# Fitting a minibinder to a bacterial thioredoxin

An exposed protein surface poses a chemical problem: a binder must cover its nonpolar groups while compensating the charges and backbone groups that lose contact with water. On this thioredoxin from Betaproteobacteria, the site combined aromatic side chains, several acidic residues and stretches of loop. None of the binders described here was made or assayed, and all structures and binding effects are predictions.

Target sequence: MSISPQLSPTQPAIQGVVACLCAGWCTTCEAFRPAFAALAQAHPEWRFVWVDIEDHADALETAPGGAPDIDNFPTLLLSQPGGQGFWGTILPQAPLVERLLRQGEQGRLPRLTQAGLAEVVTALAESPDCQP

Starting binder, 92 residues: MSKEEFKKLFKKYFKMFEKNSKDIKEIEFSEETIEKLFEIFYNSDDDDDEGLDKFLRRFLKKYKKLVEKVKKFLRFIKRKFKRLKRREREKQ

Structure prediction before any mutation:
Amino acid sequence: MSISPQLSPTQPAIQGVVACLCAGWCTTCEAFRPAFAALAQAHPEWRFVWVDIEDHADALETAPGGAPDIDNFPTLLLSQPGGQGFWGTILPQAPLVERLLRQGEQGRLPRLTQAGLAEVVTALAESPDCQP
Amino acid sequence: MSKEEFKKLFKKYFKMFEKNSKDIKEIEFSEETIEKLFEIFYNSDDDDDEGLDKFLRRFLKKYKKLVEKVKKFLRFIKRKFKRLKRREREKQ
């Protein structure tokens, strides 16, 4: 059988967006960022975004209901085109992020309930300072 | 939000800020200093940092390399304070 599902060669981030929401004053976040960048290199099928919640507070406020009220860092957002995802505080460990990515690839993530936040974060992926 | 509630909020997040940093741990925020920050935040608008900037210049005079991190931390605290203050007004 030579027929395979065809993926567009110009859309490498077909699985969705994975964003780490952090604070620049939080040393745990800054220590994690190199590992997050390494994951971005290893998983080109996901769009990786680094969001400093103070630097991007105004953009985050444009989400329906305003900026998320984050109490702990890092906080991870996964968002897939079908509306599945993840929102929550994670331990700053690359294998935990990889597990979530694989769950998304297998169609096992629940529906993401954070209305509109994913769109704001996806737009922030275009900002030079939000690269992993 | 009361002054005492603000002090609890500040101390909660200061533990996160000082974690793994000897330099930040050496910046001791006395209760008097935390109370000054309460008054600065209570009396300023969300986008008005003039009082905070004056405070930082005096408070961190000998810690110049840390000013940017401390400002980001205090901006985070101010946002938490303003969010809670808005919620209290909406209950009335």

The binder met the site with helices 1 and 5. Each mutant was made from, and compared with, the best design so far, called the reference. Target residues are labelled as such, and all others belong to the binder.

## 1. N20Q/R79H

N20, in helix 1, grazed target T27 and T28, while R79, in helix 5, formed a salt bridge with target E54. Variant N20Q/R79H had lower predicted affinity than the reference. It could not be placed reliably on the target. Histidine is shorter than arginine and mostly neutral, so the salt bridge may have suffered, but the two changes could not be separated.

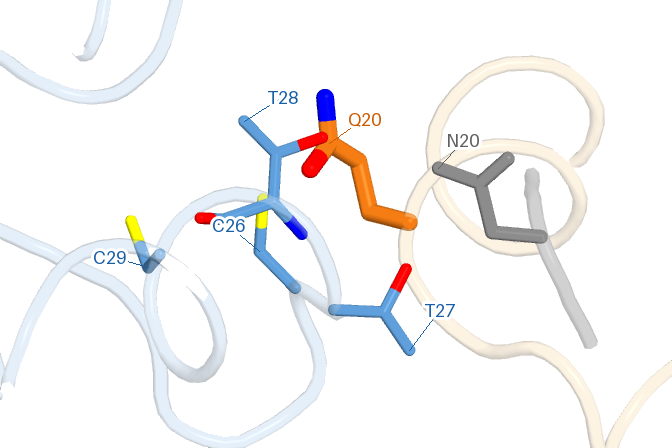
N20Q near target C26, T27, T28 and C29, with the mutant laid onto the earlier pose, the old side chain gray, the new one orange and target residues blue. Only one of the repeated predictions is pictured each time, with dashes for its possible hydrogen bonds; only those that persist from model to model count as bonds in the text.

## 2. K72M

K72, in helix 5, formed salt bridges with target D52 and D55. Predicted affinity following K72M turned out much lower, and the modelled complex was uncertain. Methionine has roughly lysine's reach without its charge, which suggested that the starting pose relied on those ion pairs.

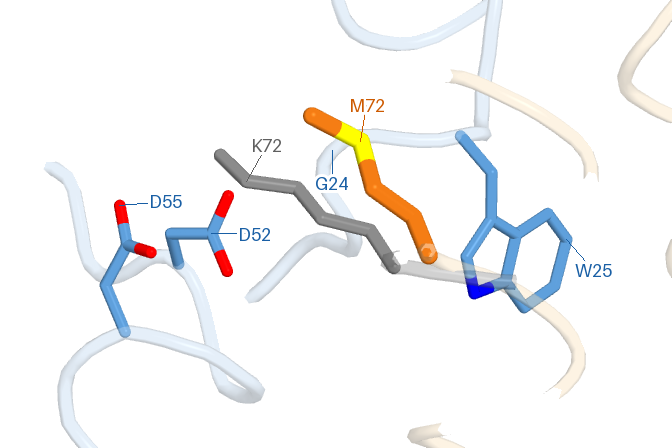
K72M with target G24, W25, D52 and D55.

## 3. K69R/K72F

K69, also in helix 5, lightly touched target G24 and W25, and K72 paired with target D52 and D55. When K69R/K72F was assessed, its computed binding was far weaker than the reference's. No dependable pose emerged. Losing the charge at 72 was again a plausible cause, although K69R may have contributed.

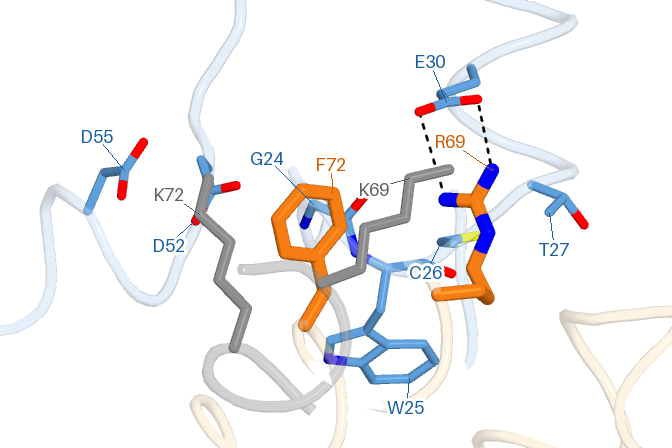
K69R/K72F with target G24, W25, E30, D52 and D55.

## 4. K72R

This change replaced the lysine facing target D52 and D55 with another cation. K72R made the binder bind worse in the prediction, with no trustworthy placement. Charge alone was evidently insufficient, perhaps because arginine's broad guanidinium group needs a different geometry from lysine's compact tip.

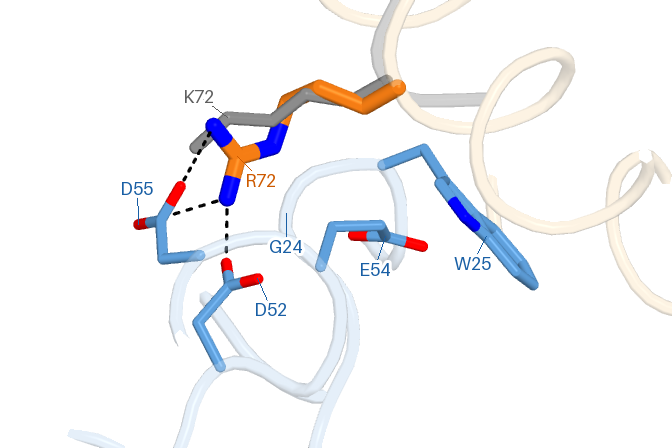
K72R with target G24, W25, D52, E54 and D55.

## 5. F73S/R79K

F73, in helix 5, rested against target W25, and R79 paired with target E54. With F73S/R79K, the binder likely ranked below the reference in predicted binding. Its pose was unresolved. Serine offers little surface to cover a tryptophan, and lysine has less reach than arginine, so either change could have been responsible.

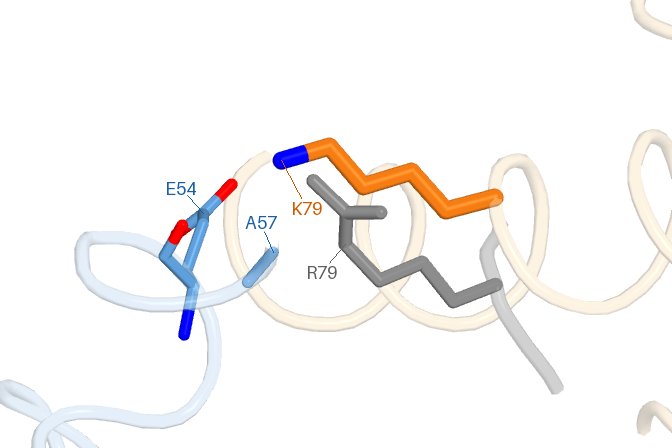
R79K with target E54 and A57.

## 6. M16I/R79F

M16, in helix 1, lay against target W25, N72 and F73, while R79 bridged to target E54. Variant M16I/R79F showed lower computed affinity than the reference and had no convincing pose. Phenylalanine cannot form a salt bridge, and branched isoleucine is less adaptable than methionine, but neither explanation was tested alone.

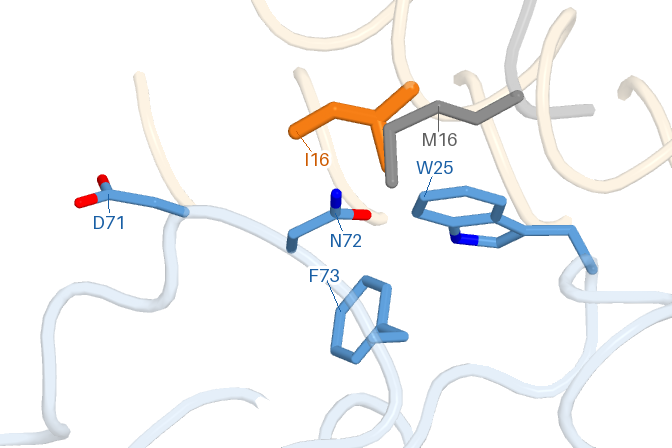
M16I with target W25, D71, N72 and F73.

## 7. N20V

N20 made only glancing contact with target T27 and T28. Predicted affinity following N20V turned out much higher, and this mutant became the reference.

V20 nestled against target W25 and C26, and its backbone hydrogen-bonded to the backbone of target T27 and T28. A small nonpolar side chain probably suited this patch better than an amide, letting the main chains meet. Elsewhere, K69 settled onto target W25, and R83 traded packing against target D69 for a salt bridge with target E61. K72 lost its salt bridges to target D52 and D55.

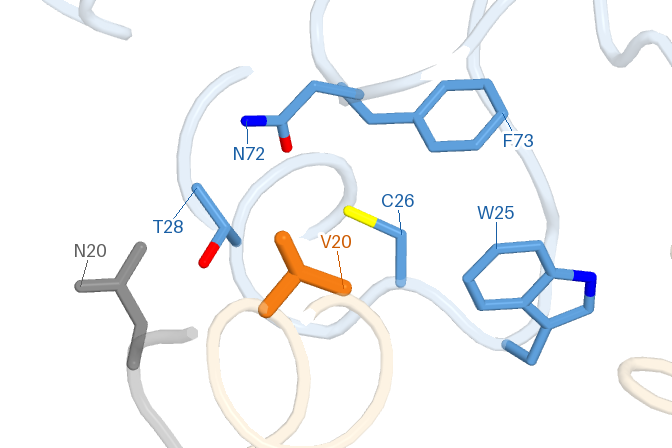
N20V with target W25, C26, T28, N72 and F73, the old binder laid onto the new pose.

## 8. S21T

S21, in the loop after helix 1, brushed target W25 and T27. Assessment of S21T gave far weaker predicted binding than the reference.

T21 hydrogen-bonded to the backbone of target W25, and K69 and R75 gained salt bridges with target E30 and E54, respectively. However, M16 lost contact with target N72 and F73. The extra methyl group may have shifted the binder, at a cost that the new polar contacts did not repay.

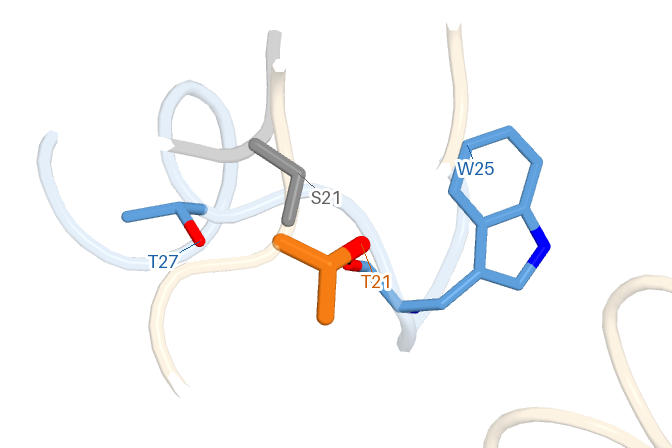
S21T with target W25 and T27.

## 9. K72M

In the current reference, K72 only skimmed target W25 and E54. K72M now improved the binder's predicted binding and was carried forward.

M72 packed against target G24, and F76 gained a backbone-mediated hydrogen bond with target E54. The same change had been very costly in mutant 2, when lysine still held salt bridges. With those gone, a flexible nonpolar chain apparently served better: the value of a change depended on the pose around it.

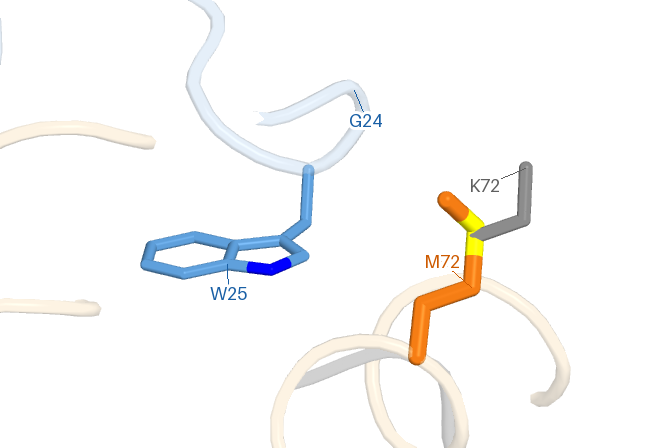
K72M with target G24 and W25.

## 10. D23F

D23, in helix 2, made marginal contact with target T27. With D23F, the binder ranked far below the reference in predicted binding.

The new ring hardly engaged that threonine either. M16 gained contact with target D71, and K69 with target G24 and E30, but hydrogen bonds were lost between F76 and target E54 and between S21 and the target W25 backbone, a bond present in this reference. Aspartate often stabilizes the start of a helix, so its replacement may have disturbed the neighbouring loop.

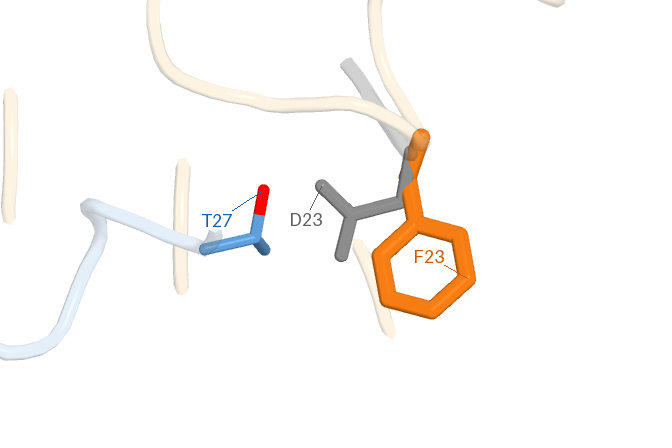
D23F with target T27.

## 11. M72W

M72 lay against target G24. Variant M72W had lower modelled affinity than the reference, even though W72 touched both target G24 and W25. The contacts did not explain the loss, though a rigid indole may have fitted less comfortably than methionine.

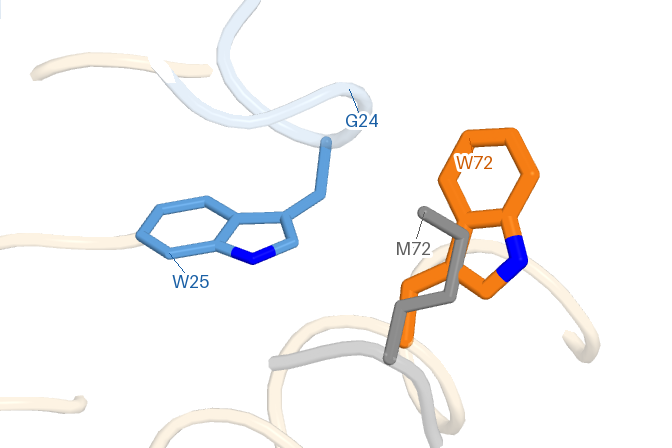
M72W with target G24 and W25.

## 12. Y13N/F76W

Y13, in helix 1, packed against and hydrogen-bonded to target D71. F76, in helix 5, contacted target W25, I53 and F73 and had a backbone-mediated hydrogen bond with target E54. Computed affinity following Y13N/F76W turned out higher, and both changes entered the reference.

N13 made no persistent target contact, whereas W76 kept the phenylalanine's contacts and also reached target I70. R83 gained a hydrogen bond to the target A67 backbone, and K80 lost its salt bridge with target D69. The larger ring plausibly filled the hydrophobic patch more fully, but neither change was tried alone, so the credit belonged to the pair.

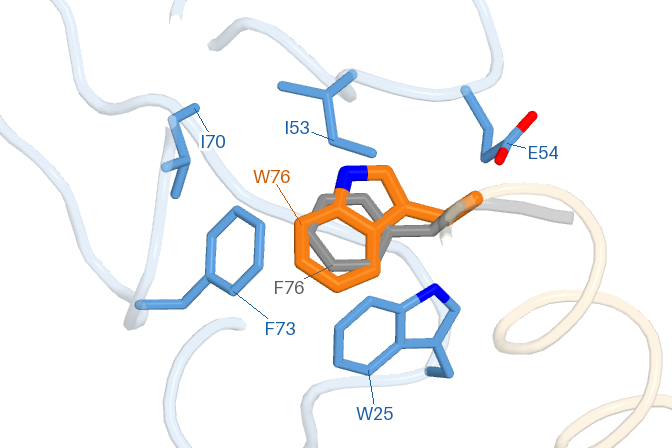
F76W with target W25, I53, E54, I70 and F73.

## 13. K69R/F73M

K69 and F73 both leaned on target W25. The K69R/F73M mutant was assessed next, and its predicted binding was weaker than the reference's.

Both replacements still touched the tryptophan, but S21 and R83 lost their hydrogen bonds to the backbone of target W25 and A67, respectively. Altered packing may have nudged the binder out of alignment, though which change mattered remained unknown.

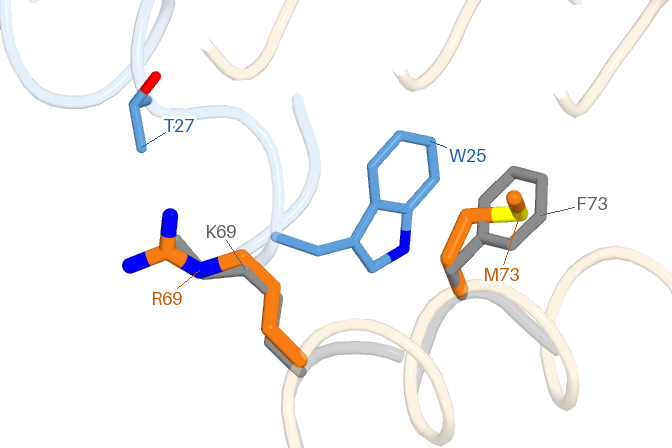
K69R/F73M with target W25 and T27.

## 14. E88Y

E88, near the end of helix 5, had no lasting contact with the target. E88Y left predicted binding about the same and was not kept. Y88 also stayed clear of the target, so its ring presumably had nothing to bury.

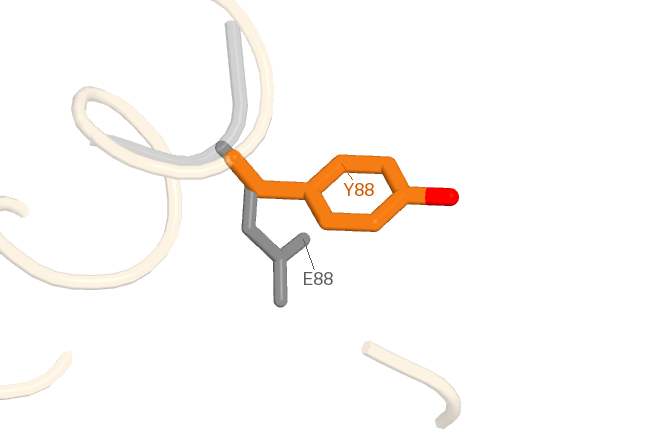
E88Y, with no target residue close enough to be drawn.

## 15. S21N/D53Y

S21 hydrogen-bonded to the target W25 backbone, while D53, in helix 4, lay outside the interface. With S21N/D53Y, the binder fell far below the reference in computed binding, and no reliable pose was found. Position 21 was the more obvious suspect, but this mutant could not exclude an effect of D53Y on the fold.

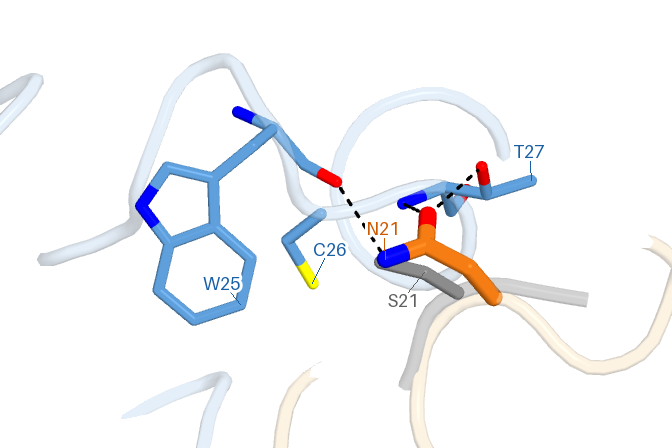
S21N with target W25, C26 and T27.

## 16. S21N

Here the serine bonded to the target W25 backbone was changed by itself. Variant S21N had much lower predicted affinity than the reference, again without a credible pose. This change was therefore sufficient for a large loss. Together with S21T, it suggested that the loop had little room for anything larger than serine, even another hydrogen-bonding group.

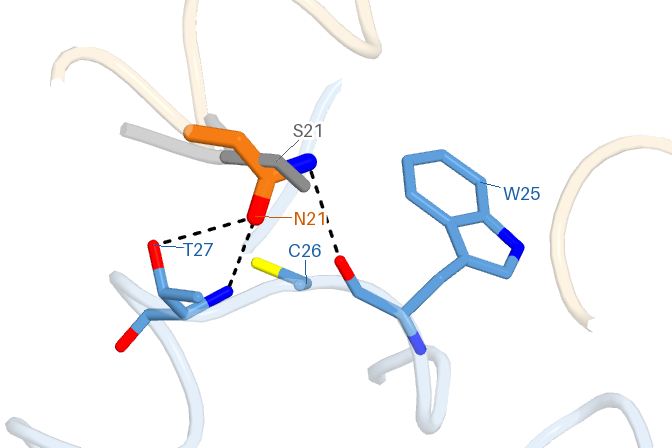
S21N alone, with target W25, C26 and T27.

## 17. K54S

K54, in helix 4, did not steadily touch the target. Predicted affinity following K54S turned out essentially unchanged, and the reference stood. S54 likewise had no stable target contact, consistent with a position remote from the interface.

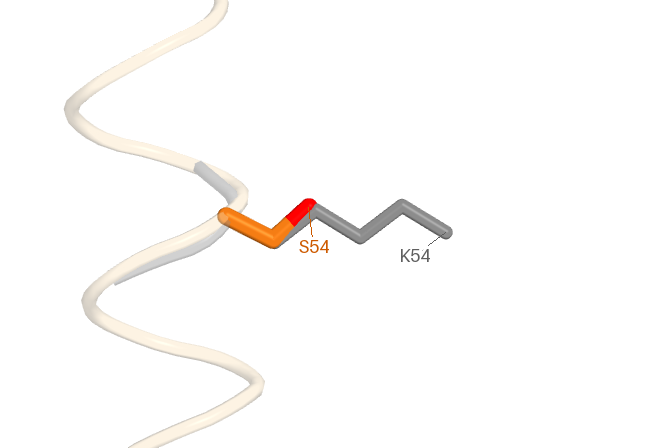
K54S, with no target residue near enough to appear.

## 18. K22P/K64P

K22, at the start of helix 2, had a backbone-mediated hydrogen bond with target T27, while K64, in helix 5, made no sustained target contact. On assessment, K22P/K64P was predicted to bind far more weakly than the reference.

Neither proline engaged the target, and V20 lost backbone hydrogen bonds with target T27 and T28, although K12 gained a salt bridge with target D71. Proline lacks an amide hydrogen and restricts the main chain, so it could have disrupted the contact near 22, distorted helix 5, or both.

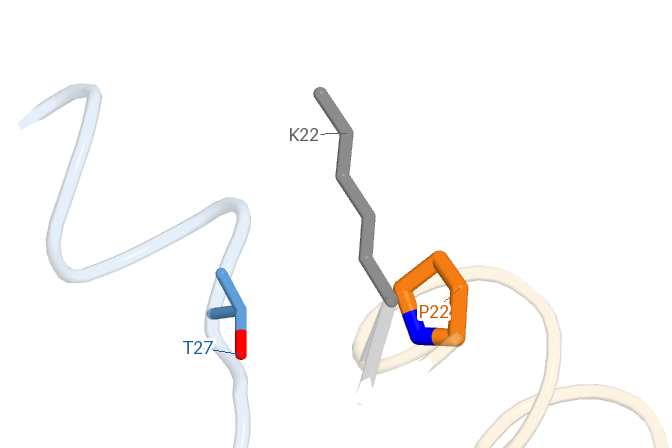
K22P with target T27.

## What the predictions favored

The best design was mutant 12, carrying Y13N/N20V/K72M/F76W. Its predicted binding was far better than the starting binder's, and its interface was modelled with confidence.

Final binder: MSKEEFKKLFKKNFKMFEKVSKDIKEIEFSEETIEKLFEIFYNSDDDDDEGLDKFLRRFLKKYKKLVEKVKMFLRWIKRKFKRLKRREREKQ

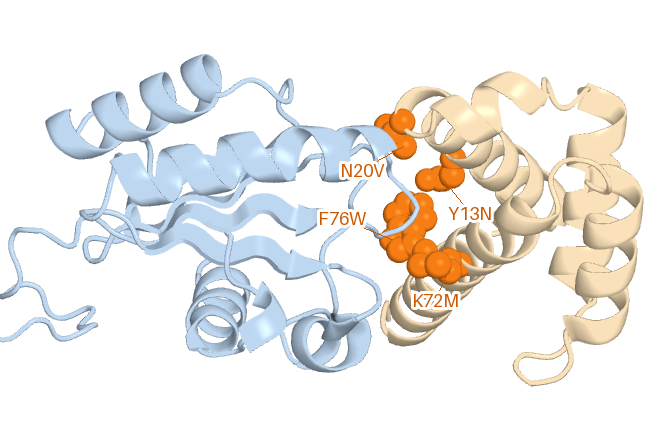
The whole final complex, with the target pale blue, the binder pale orange and side chains that differ from the start shown as orange spheres.

The predictions favored a largely nonpolar collar around target W25, formed by M16, F17, V20, K69, M72, F73 and W76. Position 20 suited a small hydrophobic side chain, and 72 suited flexible methionine once its salt bridges were gone. A large aromatic at 76 reached target I53, I70 and F73, although tryptophan was tested only alongside Y13N.

Beside this collar, residues 20 to 22 formed hydrogen bonds involving the backbone at target W25, T27 and T28, with serine preferred at 21. Along helix 5, long cationic side chains complemented the acidic surface: R79 paired with target E54 and D58, K80 with target D71, R83 and R86 with target E61, and R87 with target D69.

The predictions argued against enlarging S21, or placing phenylalanine at 23 or tryptophan at 72. Replacements of M16, K69, F73 or R79, and the prolines, also fared poorly, but only as parts of double changes. Changes at 54 and 88 offered nothing. Overall, the models favored close packing around target W25, an undisturbed binder loop beside it, and positive charge facing the target's carboxylates.